The surface in play here belongs to an SsgA family sporulation and cell division regulator from Streptomyces. The binder, a 93-residue minibinder, covers one long target helix, a neighbouring sheet of strands, and the loops along its edge. No assay stands behind what follows: the structures and the binding outcomes alike are a prediction model's output.

Target sequence: MLPGMTHRIPARLCAERLTVRRDVTVSLTYDCDDPLAVHLSFPAVVSCDGTPVNWTFARSLLATGLHVPAGAGDVQVWPHDERWVAVKLFAPQGYALVELDRRGLRHFLGHSFKAVPPARETRQLAVDALIEALLATGSSDDPGGRQP

Starting binder sequence: NETAELLDKIAKQIAEAKEKLKILRKLRKEGKVTAEEVLEVLKPLLEDFREITGKLPTQEIIKKLGLSPRAAFYLNEFAGRDRFAVNDGSSFI

Predicted starting complex, target first:
């Protein structure tokens, strides 16, 4: 059993500044040490600063949004049609709409549930993740790690 | 202003929590405290974090508090707000 997994998933990106959808391949990552989260990564070629764009949000949003609209905050997920699941991401500069291949998303979620089921014991792991994340805020900093 | 005061309070709560969490992490690994007991220690922080997520966008909270995206994500999950996402500060094209 590997603690993490990454799936490459066909997607269509329509950022707020784009007038045309762009076909991209995104990466979804699930790490067993981050049991509540998924990590969505966009390739550097679609980034303004030439680095990959990474988003972290709840696995449960993707799982729910596969079937019915989910989310009310920075991420909203809903089934667009029988092929595509829509994810709307809000940032200070605007929003992006990305549509993810439904089969790829279903396979990713299935593998993540096999690794860490949505069960009560996952709450224990999630509290431990919170502890580690809070402690790392100060200990993983180098002198320039905090931001202005 | 009221929002800036809340952010300062949260920053202090995080610093104070980190000292307690060093001990609680060890006790967790030894099976001597439960997840719920840890959450009770963090309760004031979680309550104030819930309040600030209603006042500011996620990226601004992360920036002003110096949080990693992971820390912000888990604070939000346990603060009981609607699901939200964090990003690493990169912009889309």
């Amino acid at each position: 059993m590997l603690p993490g997994m990454t799936h490459r998933i066909p997607a269509r990106l329509c950022a707020e500044r784009l007038t045309v959808r762009r076909d991209v391949t995104v990466s979804l990552t699930y790490d067993c040490d981050d049991p509540l989260a998924v990590h969505l990564s966009f390739p550097a070629v679609v980034s303004c600063d030439g680095t990959p764009v990474n988003w972290t949000f709840a696995r449960s949003l993707l799982a729910t949004g596969l079937h019915v609209p989910a989310g009310a905050g920075d991420v909203q997920v809903w089934p667009h049609d029988e092929r595509w699941v829509a994810v709307k991401l809000f940032a200070p500069q605007g929003y992006a709409l990305v549509e993810l291949d439904r089969r790829g998303l279903r396979h990713f979620l299935g593998h993540s549930f096999k690794a860490v089921p949505p069960a009560r014991e996952t709450r224990q792991l999630a509290v431990d993740a919170l502890i580690e994340a809070l402690l790392a805020t100060g200990s993983s900093d180098d002198p320039g790690g905090r931001q202005p | 202003n009221e929002t800036a005061e809340l952010l300062d309070k949260i920053a202090k709560q995080i610093a104070e929590a980190k000292e307690k969490l060093k001990i609680l992490r060890k006790l967790r690994k030894e099976g001597k405290v439960t997840a719920e007991e840890v959450l009770e220690v963090l309760k004031p922080l979680l309550e104030d974090f819930r309040e600030i997520t209603g006042k500011l966008p996620t990226q601004e909270i992360i920036k002003k508090l110096g949080l990693s995206p992971r820390a912000a994500f888990y604070l939000n999950e346990f603060a009981g707000r609607d699901r939200f996402a964090v990003n690493d500060g990169s912009s889309f094209i």

In the starting design, binder helices 1, 2 and 4 lie along the target's long helix, where Val127, Leu130, Ile131, Leu134 and Leu135 offer a greasy stripe. Charges frame it: binder Arg25 pairs with target Glu132, Arg28 with Asp128, Glu36 with Arg123, and Arg70 with Asp34. Binder Phe73 reaches target Leu36, Ala37 and the Thr56 to Ala58 strand. The binder's C-terminal tail then runs past target Trp55, its backbone bonding to the backbone of Asn54 and Thr56.

This design is the first baseline. A mutant replaces it only if it is predicted to bind better.

## Arg83Gly

Q: If we swap in the Arg83Gly variant, does the binder hold onto the target any differently?

A: Yes, it is predicted to hold on better, and it becomes the new baseline. Position 83 sits in the loop after helix 4. Arginine's side chain hydrogen-bonds to target Ser60 and rests on Leu61. Glycine gives both up, but its backbone now bonds to the backbone of target Asp74 and Val75. A likely reason is that, without a bulky side chain, the loop can settle closer to the target.

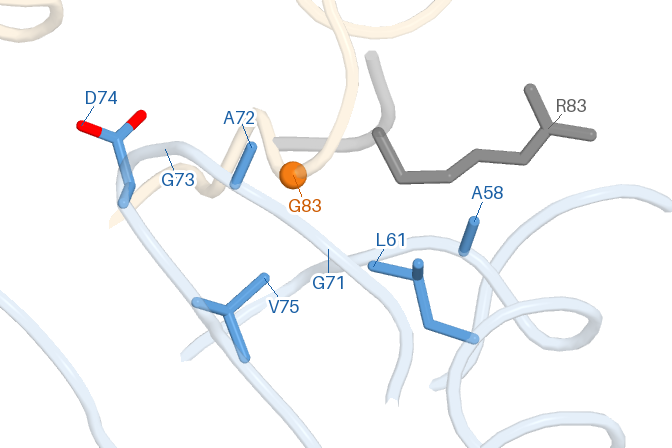
Close-up of Arg83Gly, with the old side chain in gray, the new one in orange and target residues Leu61, Gly71, Ala72, Gly73, Asp74 and Val75 among those in blue. The close-ups each come from a single predicted structure, whose polar contacts are dashed; the text follows the consensus of the predictions, so the two can differ.

## Ala85Val

Q: Is this binder improved by Ala85Val?

A: It appears not; predicted binding worsens by a large margin, and the baseline stays. Binder Ala85, in the tail loop, nestles against target Trp55, Asp74 and Val75, and its backbone bonds to Asp74. Valine keeps those neighbours and adds Phe57, but the backbone bond disappears. Nearby, binder Asp82 lets go of target Gly71. The extra bulk probably crowds a snug spot.

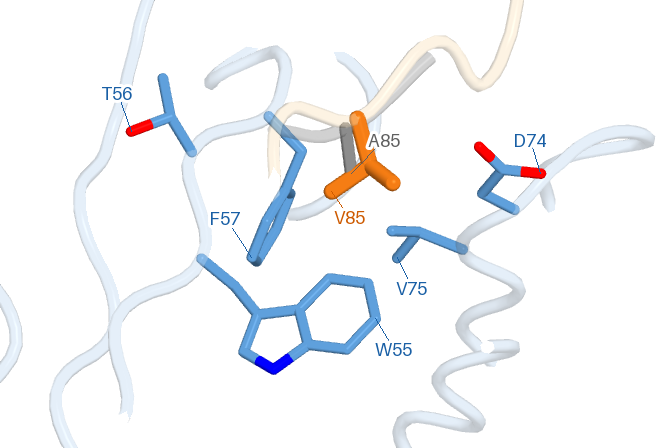
Close-up of Ala85Val beside target residues Trp55, Thr56, Phe57, Asp74 and Val75.

## Leu75Phe

Q: Would you please tell me where the Leu75Phe variant stands relative to the baseline in terms of binding the target?

A: Behind it, by prediction, so the baseline is unchanged. Residue 75 is on binder helix 4, facing target Leu130 and Leu134. Phenylalanine touches the same two leucines, so the direct contacts look intact. The losses are nearby: binder Leu42 no longer reaches Leu130, and Asp82 loses its bond to the Gly71 backbone. The ring may simply be too large for its neighbours.

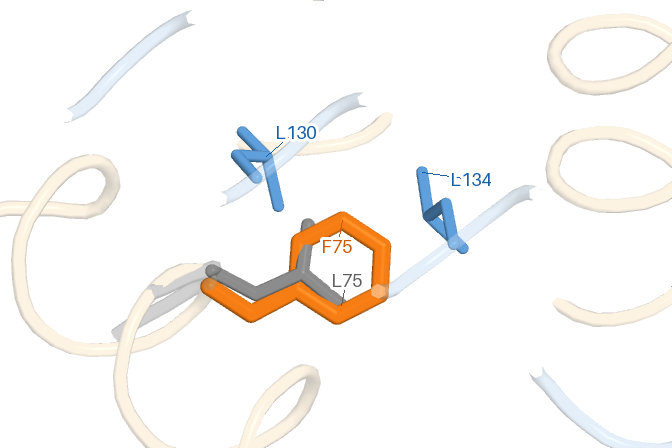
Close-up of Leu75Phe beside target residues Leu130 and Leu134.

## Gly54Phe/Phe78Trp/Asp82Gln/Ala85Ser

Q: What happens to binding if we go with Gly54Phe/Phe78Trp/Asp82Gln/Ala85Ser?

A: It gets much weaker in the prediction, and the baseline stays. Trp78, on helix 4, keeps all of Phe78's neighbours: target Arg123, Ala126, Val127 and Leu130. Phe54 meets nothing steadily, just like the glycine before it. Gln82 trades Gly71 for Leu61 and a backbone bond to Ala72. Ser85 keeps its backbone bond to Asp74 but loses its packing against Trp55, Asp74 and Val75. With four mutations at once, the blame can't be assigned.

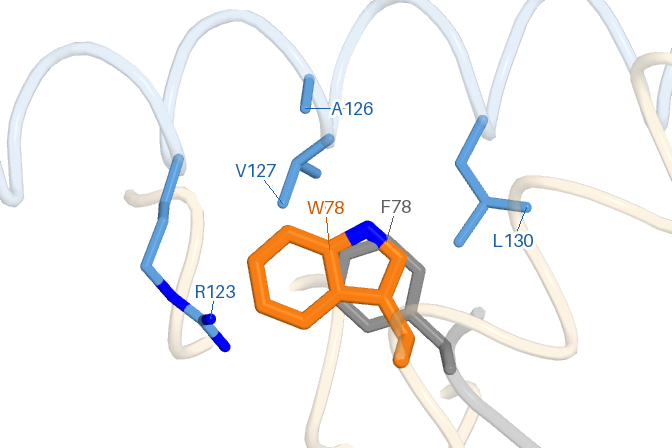
Close-up of Phe78Trp beside target residues Arg123, Ala126, Val127 and Leu130.

## Leu42Phe

Q: Would one anticipate the Leu42Phe variant to bind the target less well than the baseline?

A: Yes, the model predicts weaker binding, and the mutant is dropped. Binder Leu42, on helix 2, sits against target Leu130. Phenylalanine meets Leu134 instead, and the whole binder shifts: Ala35 leaves target Gln124 and Val127, while Val38 moves from Val127 to Leu130. The larger ring probably doesn't fit the space leucine fills, so the helices resettle around it.

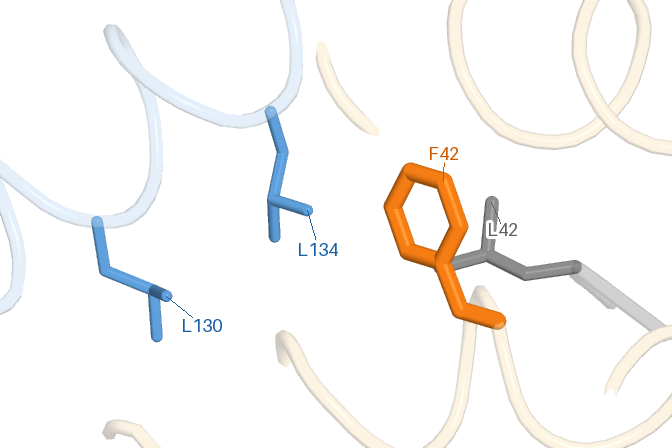
Close-up of Leu42Phe beside target residues Leu130 and Leu134.

## Glu36Tyr/Asp82Tyr/Phe84Thr/Asn87Gly

Q: Evaluate how Glu36Tyr/Asp82Tyr/Phe84Thr/Asn87Gly affects this binder compared with the baseline.

A: It probably underperforms by a wide margin, so the baseline holds. Tyr36 loses the salt bridge to target Arg123, and Tyr82 loses Gly71; neither finds a steady replacement. Thr84 only grazes the strand residues that Phe84 already met lightly. Gly87 loses the side-chain bond to the Asn54 backbone and most of the contact with Trp55. Removing a charge opposite Arg123 plausibly hurts, but nothing here isolates it.

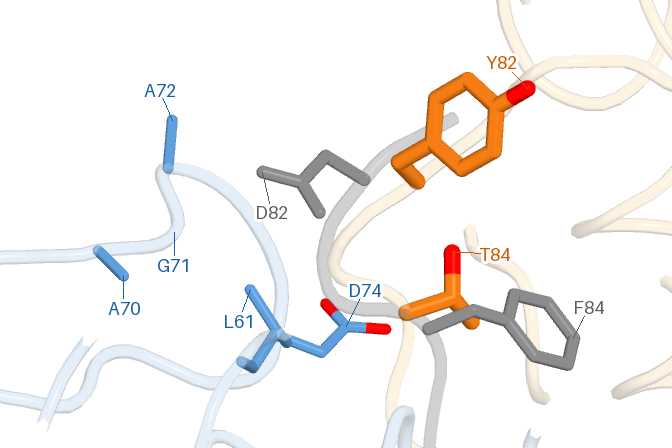
Close-up of Phe84Thr and Asp82Tyr beside target residues Leu61, Ala70, Gly71, Ala72 and Asp74.

## Phe84Tyr

Q: If we swap in the Phe84Tyr variant, does the binder hold onto the target any differently?

A: Yes, it is predicted to lose some hold, and the baseline stays. Residue 84 is in the tail loop, in light contact with target Thr56, Phe57, Asp74 and Val75. Tyrosine has the same light contacts, while binder Asp82 lets go of Gly71. The one chemical difference is a hydroxyl, and that added polarity may be unwelcome here.

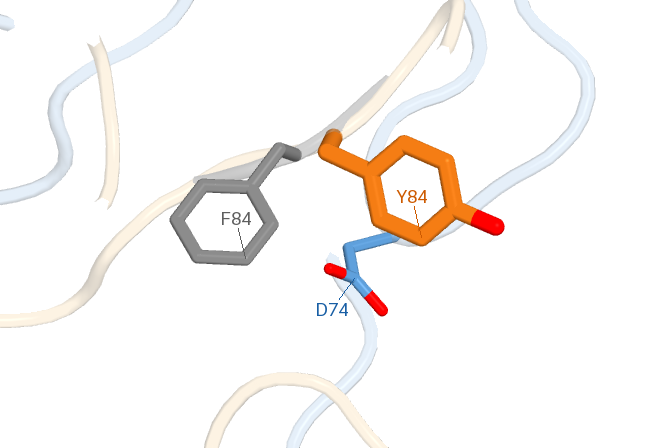
Close-up of Phe84Tyr beside target residue Asp74.

## Phe73Tyr/Tyr74Leu/Phe84Trp/Asn87Asp

Q: Is this binder improved by Phe73Tyr/Tyr74Leu/Phe84Trp/Asn87Asp?

A: It appears not; binding is predicted to be far worse, and the baseline is kept. Tyr73 gains a hydrogen bond to target Asp34 but leaves Leu36, Phe57 and Ala58. Leu74 keeps Ala129 and Leu130 yet loses hydrogen bonds to Asp34 and the Leu36 backbone, since leucine has no polar group to make them. Trp84 actually packs more firmly on the strand, and Asp87 stays on Trp55. At the tail's end, binder Ile93 comes away from Val46. The contributions can't be separated.

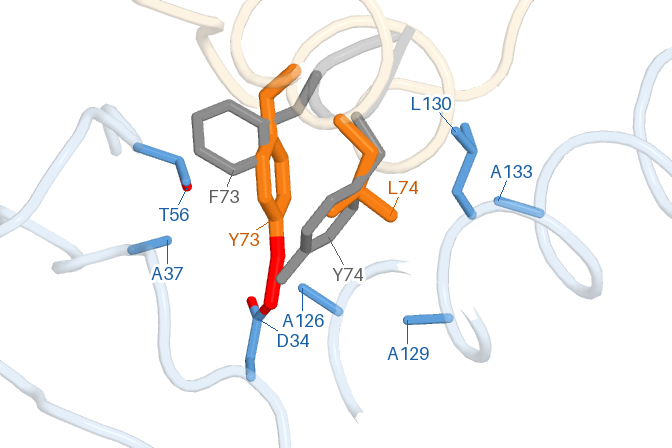
Close-up of Tyr74Leu and Phe73Tyr beside target residues Asp34, Ala37, Thr56, Ala126, Ala129, Leu130 and Ala133.

## Leu39Phe/Tyr74Leu/Leu75Gln/Asp82Ser

Q: Would you please tell me where the Leu39Phe/Tyr74Leu/Leu75Gln/Asp82Ser variant stands relative to the baseline in terms of binding the target?

A: Far behind it, by prediction, and the baseline stands. Phe39, on helix 2, leaves target Val127 and just brushes Arg123. Leu74 again gives up the bonds to Asp34 and Leu36. Gln75 keeps Leu134 but drops Leu130, and Ser82 has only faint contact where Asp82 held Gly71. Polar glutamine suits a leucine-lined site poorly, though this group of mutations can't show how much that matters.

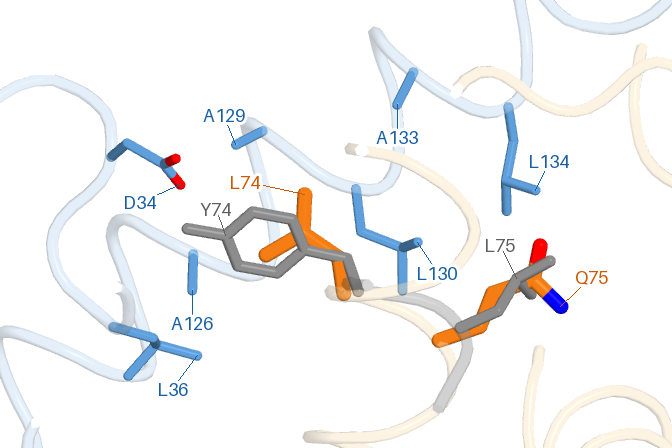
Close-up of Tyr74Leu and Leu75Gln beside target residues Asp34, Leu36, Ala126, Ala129, Leu130, Ala133 and Leu134.

## Glu77Tyr

Q: What happens to binding if we go with Glu77Tyr?

A: It improves, according to the prediction, and this mutant is the new baseline. Residue 77 is on helix 4. Glutamate lies against target Leu36; tyrosine does too, and also covers Ala126. Some bonds elsewhere are lost, including the one from binder Asp82 to the Gly71 backbone, while Arg70 gains a salt bridge to target Asp31. A broad aromatic ring probably suits these nonpolar neighbours better than a charged group.

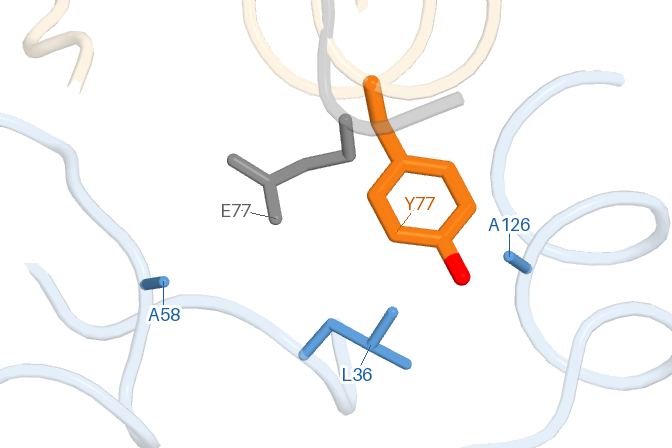
Close-up of Glu77Tyr beside target residues Leu36, Ala58 and Ala126.

## Tyr77Thr

Q: Would one anticipate the Tyr77Thr variant to bind the target less well than the baseline?

A: Yes, binding is predicted to be much weaker, so Tyr77 stays. Threonine only skims target Leu36 and no longer reaches Ala126. Binder Arg70 also loses its salt bridge to Asp31, and Tyr74 its hydrogen bond to Asp34. The simplest inference is size: threonine is too short to cover what tyrosine covers.

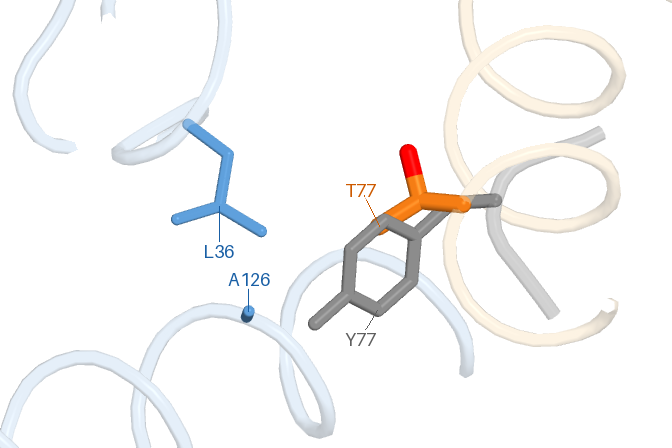
Close-up of Tyr77Thr beside target residues Leu36 and Ala126.

## Lys18Arg/Val41Ala/Leu56Met/Asp88Asn

Q: Evaluate how Lys18Arg/Val41Ala/Leu56Met/Asp88Asn affects this binder compared with the baseline.

A: It probably outperforms it, and all four mutations carry forward into the new baseline. On helix 1, Lys18 rests on target Leu134; Arg18 moves to Leu135 and hydrogen-bonds to its backbone. In the tail, the Asn88 side chain bonds to the backbone of Pro52 and Asn54, and the existing backbone pairing with Asn54 survives. Positions 41 and 56 have no steady target contact before or after. The new bonds at 18 and 88 are plausible contributors, but the credit belongs to the group.

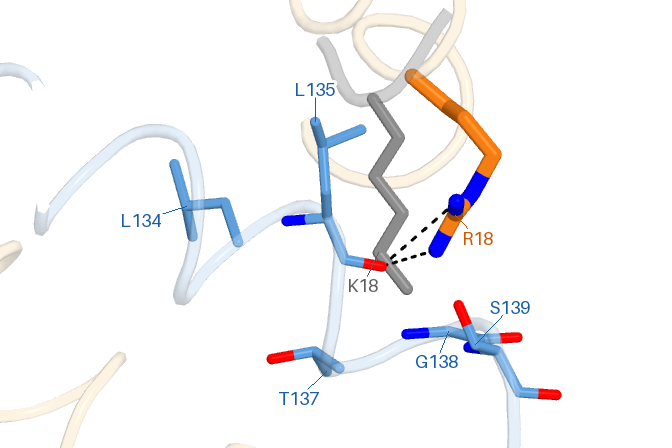
Close-up of Lys18Arg, the old binder laid onto the new pose, beside target residues Leu134, Leu135, Thr137, Gly138 and Ser139.

## Phe73Ile

Q: If we swap in the Phe73Ile variant, does the binder hold onto the target any differently?

A: Yes, it is predicted to lose a great deal of its hold, and the baseline stays. Phe73, on helix 4, spans target Leu36, Ala37, Thr56, Phe57 and Ala58. Isoleucine keeps only Thr56 and Phe57. Both side chains are nonpolar, so the likely shortfall is reach: the smaller one can't fill the space under the ring.

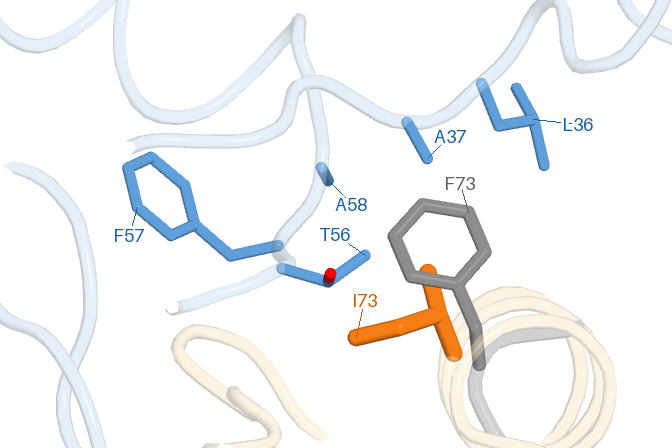
Close-up of Phe73Ile beside target residues Leu36, Ala37, Thr56, Phe57 and Ala58.

## Leu39Trp/Ser68Leu/Val86Ser/Ile93Val

Q: Is this binder improved by Leu39Trp/Ser68Leu/Val86Ser/Ile93Val?

A: It appears not; predicted binding drops sharply, and the baseline remains. Trp39 still meets target Val127, and Leu68 gains Thr137. Ser86 keeps its backbone pairing with Thr56 but not the side-chain packing. Val93 keeps its pairing with Val46 and loses only Cys48. Trimming nonpolar surface from the tail may contribute, but these modest changes don't clearly explain so large a drop.

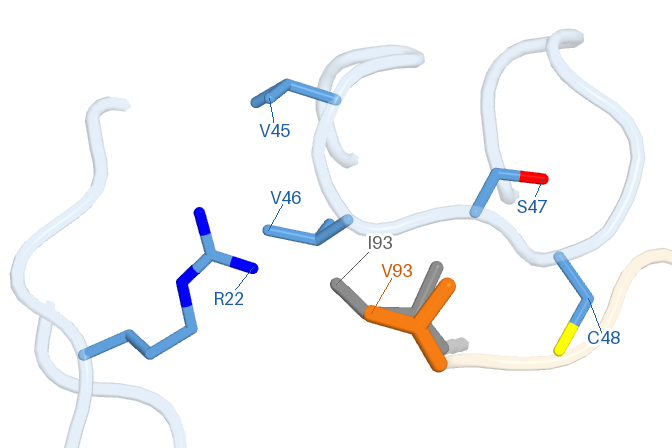
Close-up of Ile93Val beside target residues Arg22, Val45, Val46, Ser47 and Cys48.

## Asn87His

Q: Would you please tell me where the Asn87His variant stands relative to the baseline in terms of binding the target?

A: About level with it, by prediction, so the baseline is kept. Residue 87 is in the tail, against target Trp55. Histidine lies against the same tryptophan, and no other contact changes. Both side chains are polar and apparently interchangeable here.

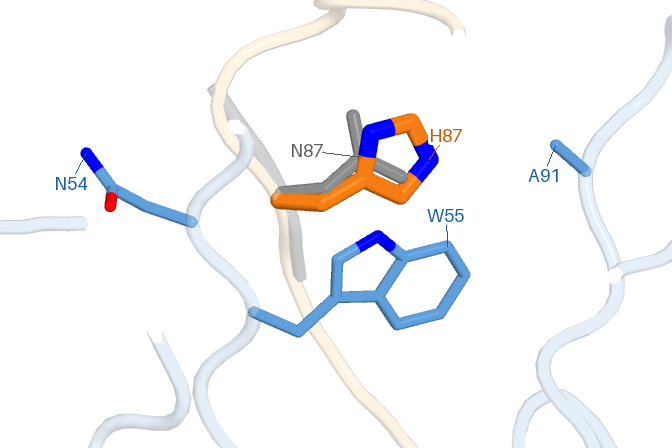
Close-up of Asn87His beside target residues Asn54, Trp55 and Ala91.

## Leu75Val

Q: What happens to binding if we go with Leu75Val?

A: Nothing much; it is predicted to be roughly unchanged, and the baseline stays. Valine keeps target Leu134 but drops Leu130. In the tail, binder Asn88 loses its side-chain bonds to the Pro52 and Asn54 backbone, while Asn87 gains one to Asn54. Valine is still a compact nonpolar side chain, which may be enough at this site.

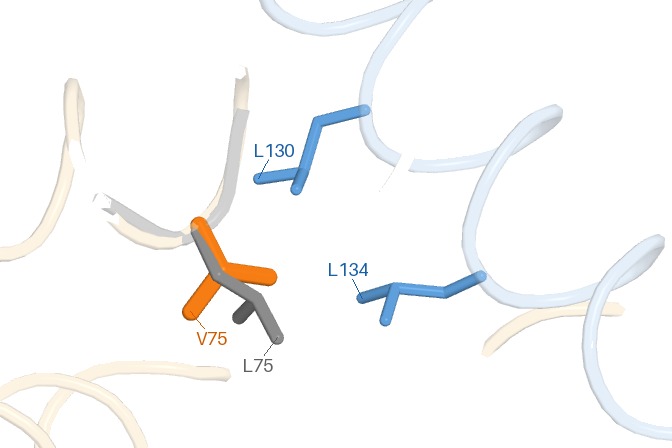
Close-up of Leu75Val beside target residues Leu130 and Leu134.

## Phe78Tyr

Q: Would one anticipate the Phe78Tyr variant to bind the target less well than the baseline?

A: No, comparable binding is predicted, and the baseline is retained. Tyrosine keeps target Ala126, Val127 and Leu130, adds Arg123, and hydrogen-bonds to the backbone of Arg123 and Val127. Against that, binder Arg18 leaves Leu135 and Arg28 loses its bond to Gln124. Gains and losses may offset each other, though the contacts can't prove it.

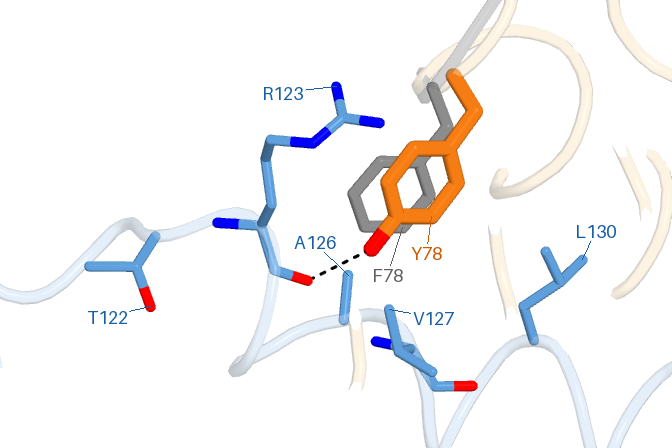
Close-up of Phe78Tyr beside target residues Thr122, Arg123, Ala126, Val127 and Leu130.

## Phe84His

Q: Evaluate how Phe84His affects this binder compared with the baseline.

A: It probably underperforms it badly, so Phe84 stays. Histidine gains a hydrogen bond to target Asp74, yet binder Arg18 leaves Leu135, Arg28 loses its bond to Gln124, and Arg70 loses its salt bridge to Asp34. As with tyrosine, the replacement is more polar than phenylalanine, and one new bond doesn't appear to pay for that.

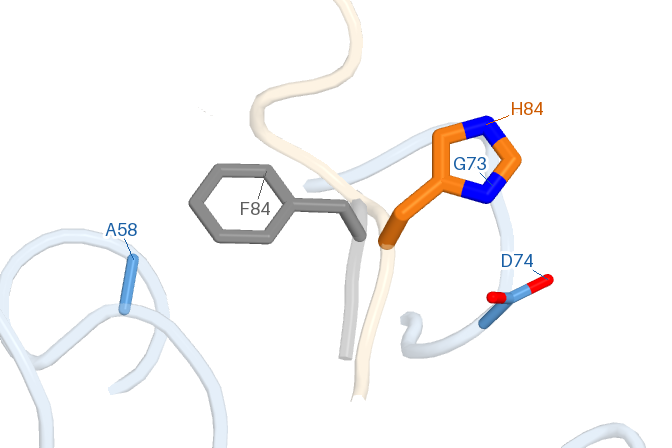
Close-up of Phe84His beside target residues Ala58, Gly73 and Asp74.

## The best design

The overall best is the mutant carrying Arg83Gly, Glu77Tyr and the group Lys18Arg/Val41Ala/Leu56Met/Asp88Asn. It is predicted to bind far better than the starting design, with a confidently modelled interface.

Final binder sequence: NETAELLDKIAKQIAEAREKLKILRKLRKEGKVTAEEVLEALKPLLEDFREITGKMPTQEIIKKLGLSPRAAFYLNYFAGRDGFAVNNGSSFI

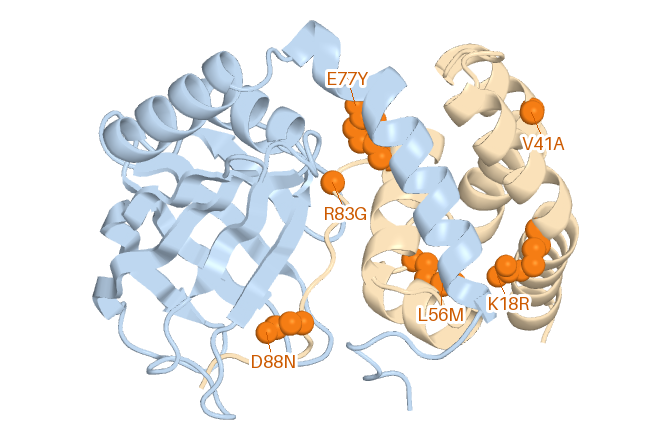
The whole final complex, with the target in pale blue, the binder in pale orange and the side chains that differ from the start as orange spheres.

## What this target wants from a binder

The predictions favor a broad aromatic at binder position 77, over target Leu36 and Ala126: tyrosine beats glutamate, and threonine fails badly. Position 73 wants phenylalanine to span Leu36 through Ala58, since isoleucine falls far short. Position 84 also favors phenylalanine; tyrosine and histidine both lose ground.

Against the target's long helix, compact nonpolar side chains do best. Leucine or valine serves at 75, and leucine at 42, while phenylalanine is worse at both. Position 78 accepts phenylalanine or tyrosine.

In the tail, small is better at two places: glycine over arginine at 83, alanine over valine at 85. Asparagine and histidine look equivalent at 87, against Trp55. Arginine at 18 and asparagine at 88 are promising, but were only tested together with two other mutations.

Some cautions stay tentative. Both groups containing Tyr74Leu did far worse, which hints that tyrosine's bonds to Asp34 and Leu36 matter. The charge pairs with Arg123, Asp128, Glu132 and Asp34 look worth keeping, though no mutation tests one alone. Above all, the predictions advise against oversized side chains in snug spots, and against trading broad nonpolar cover for a single new hydrogen bond.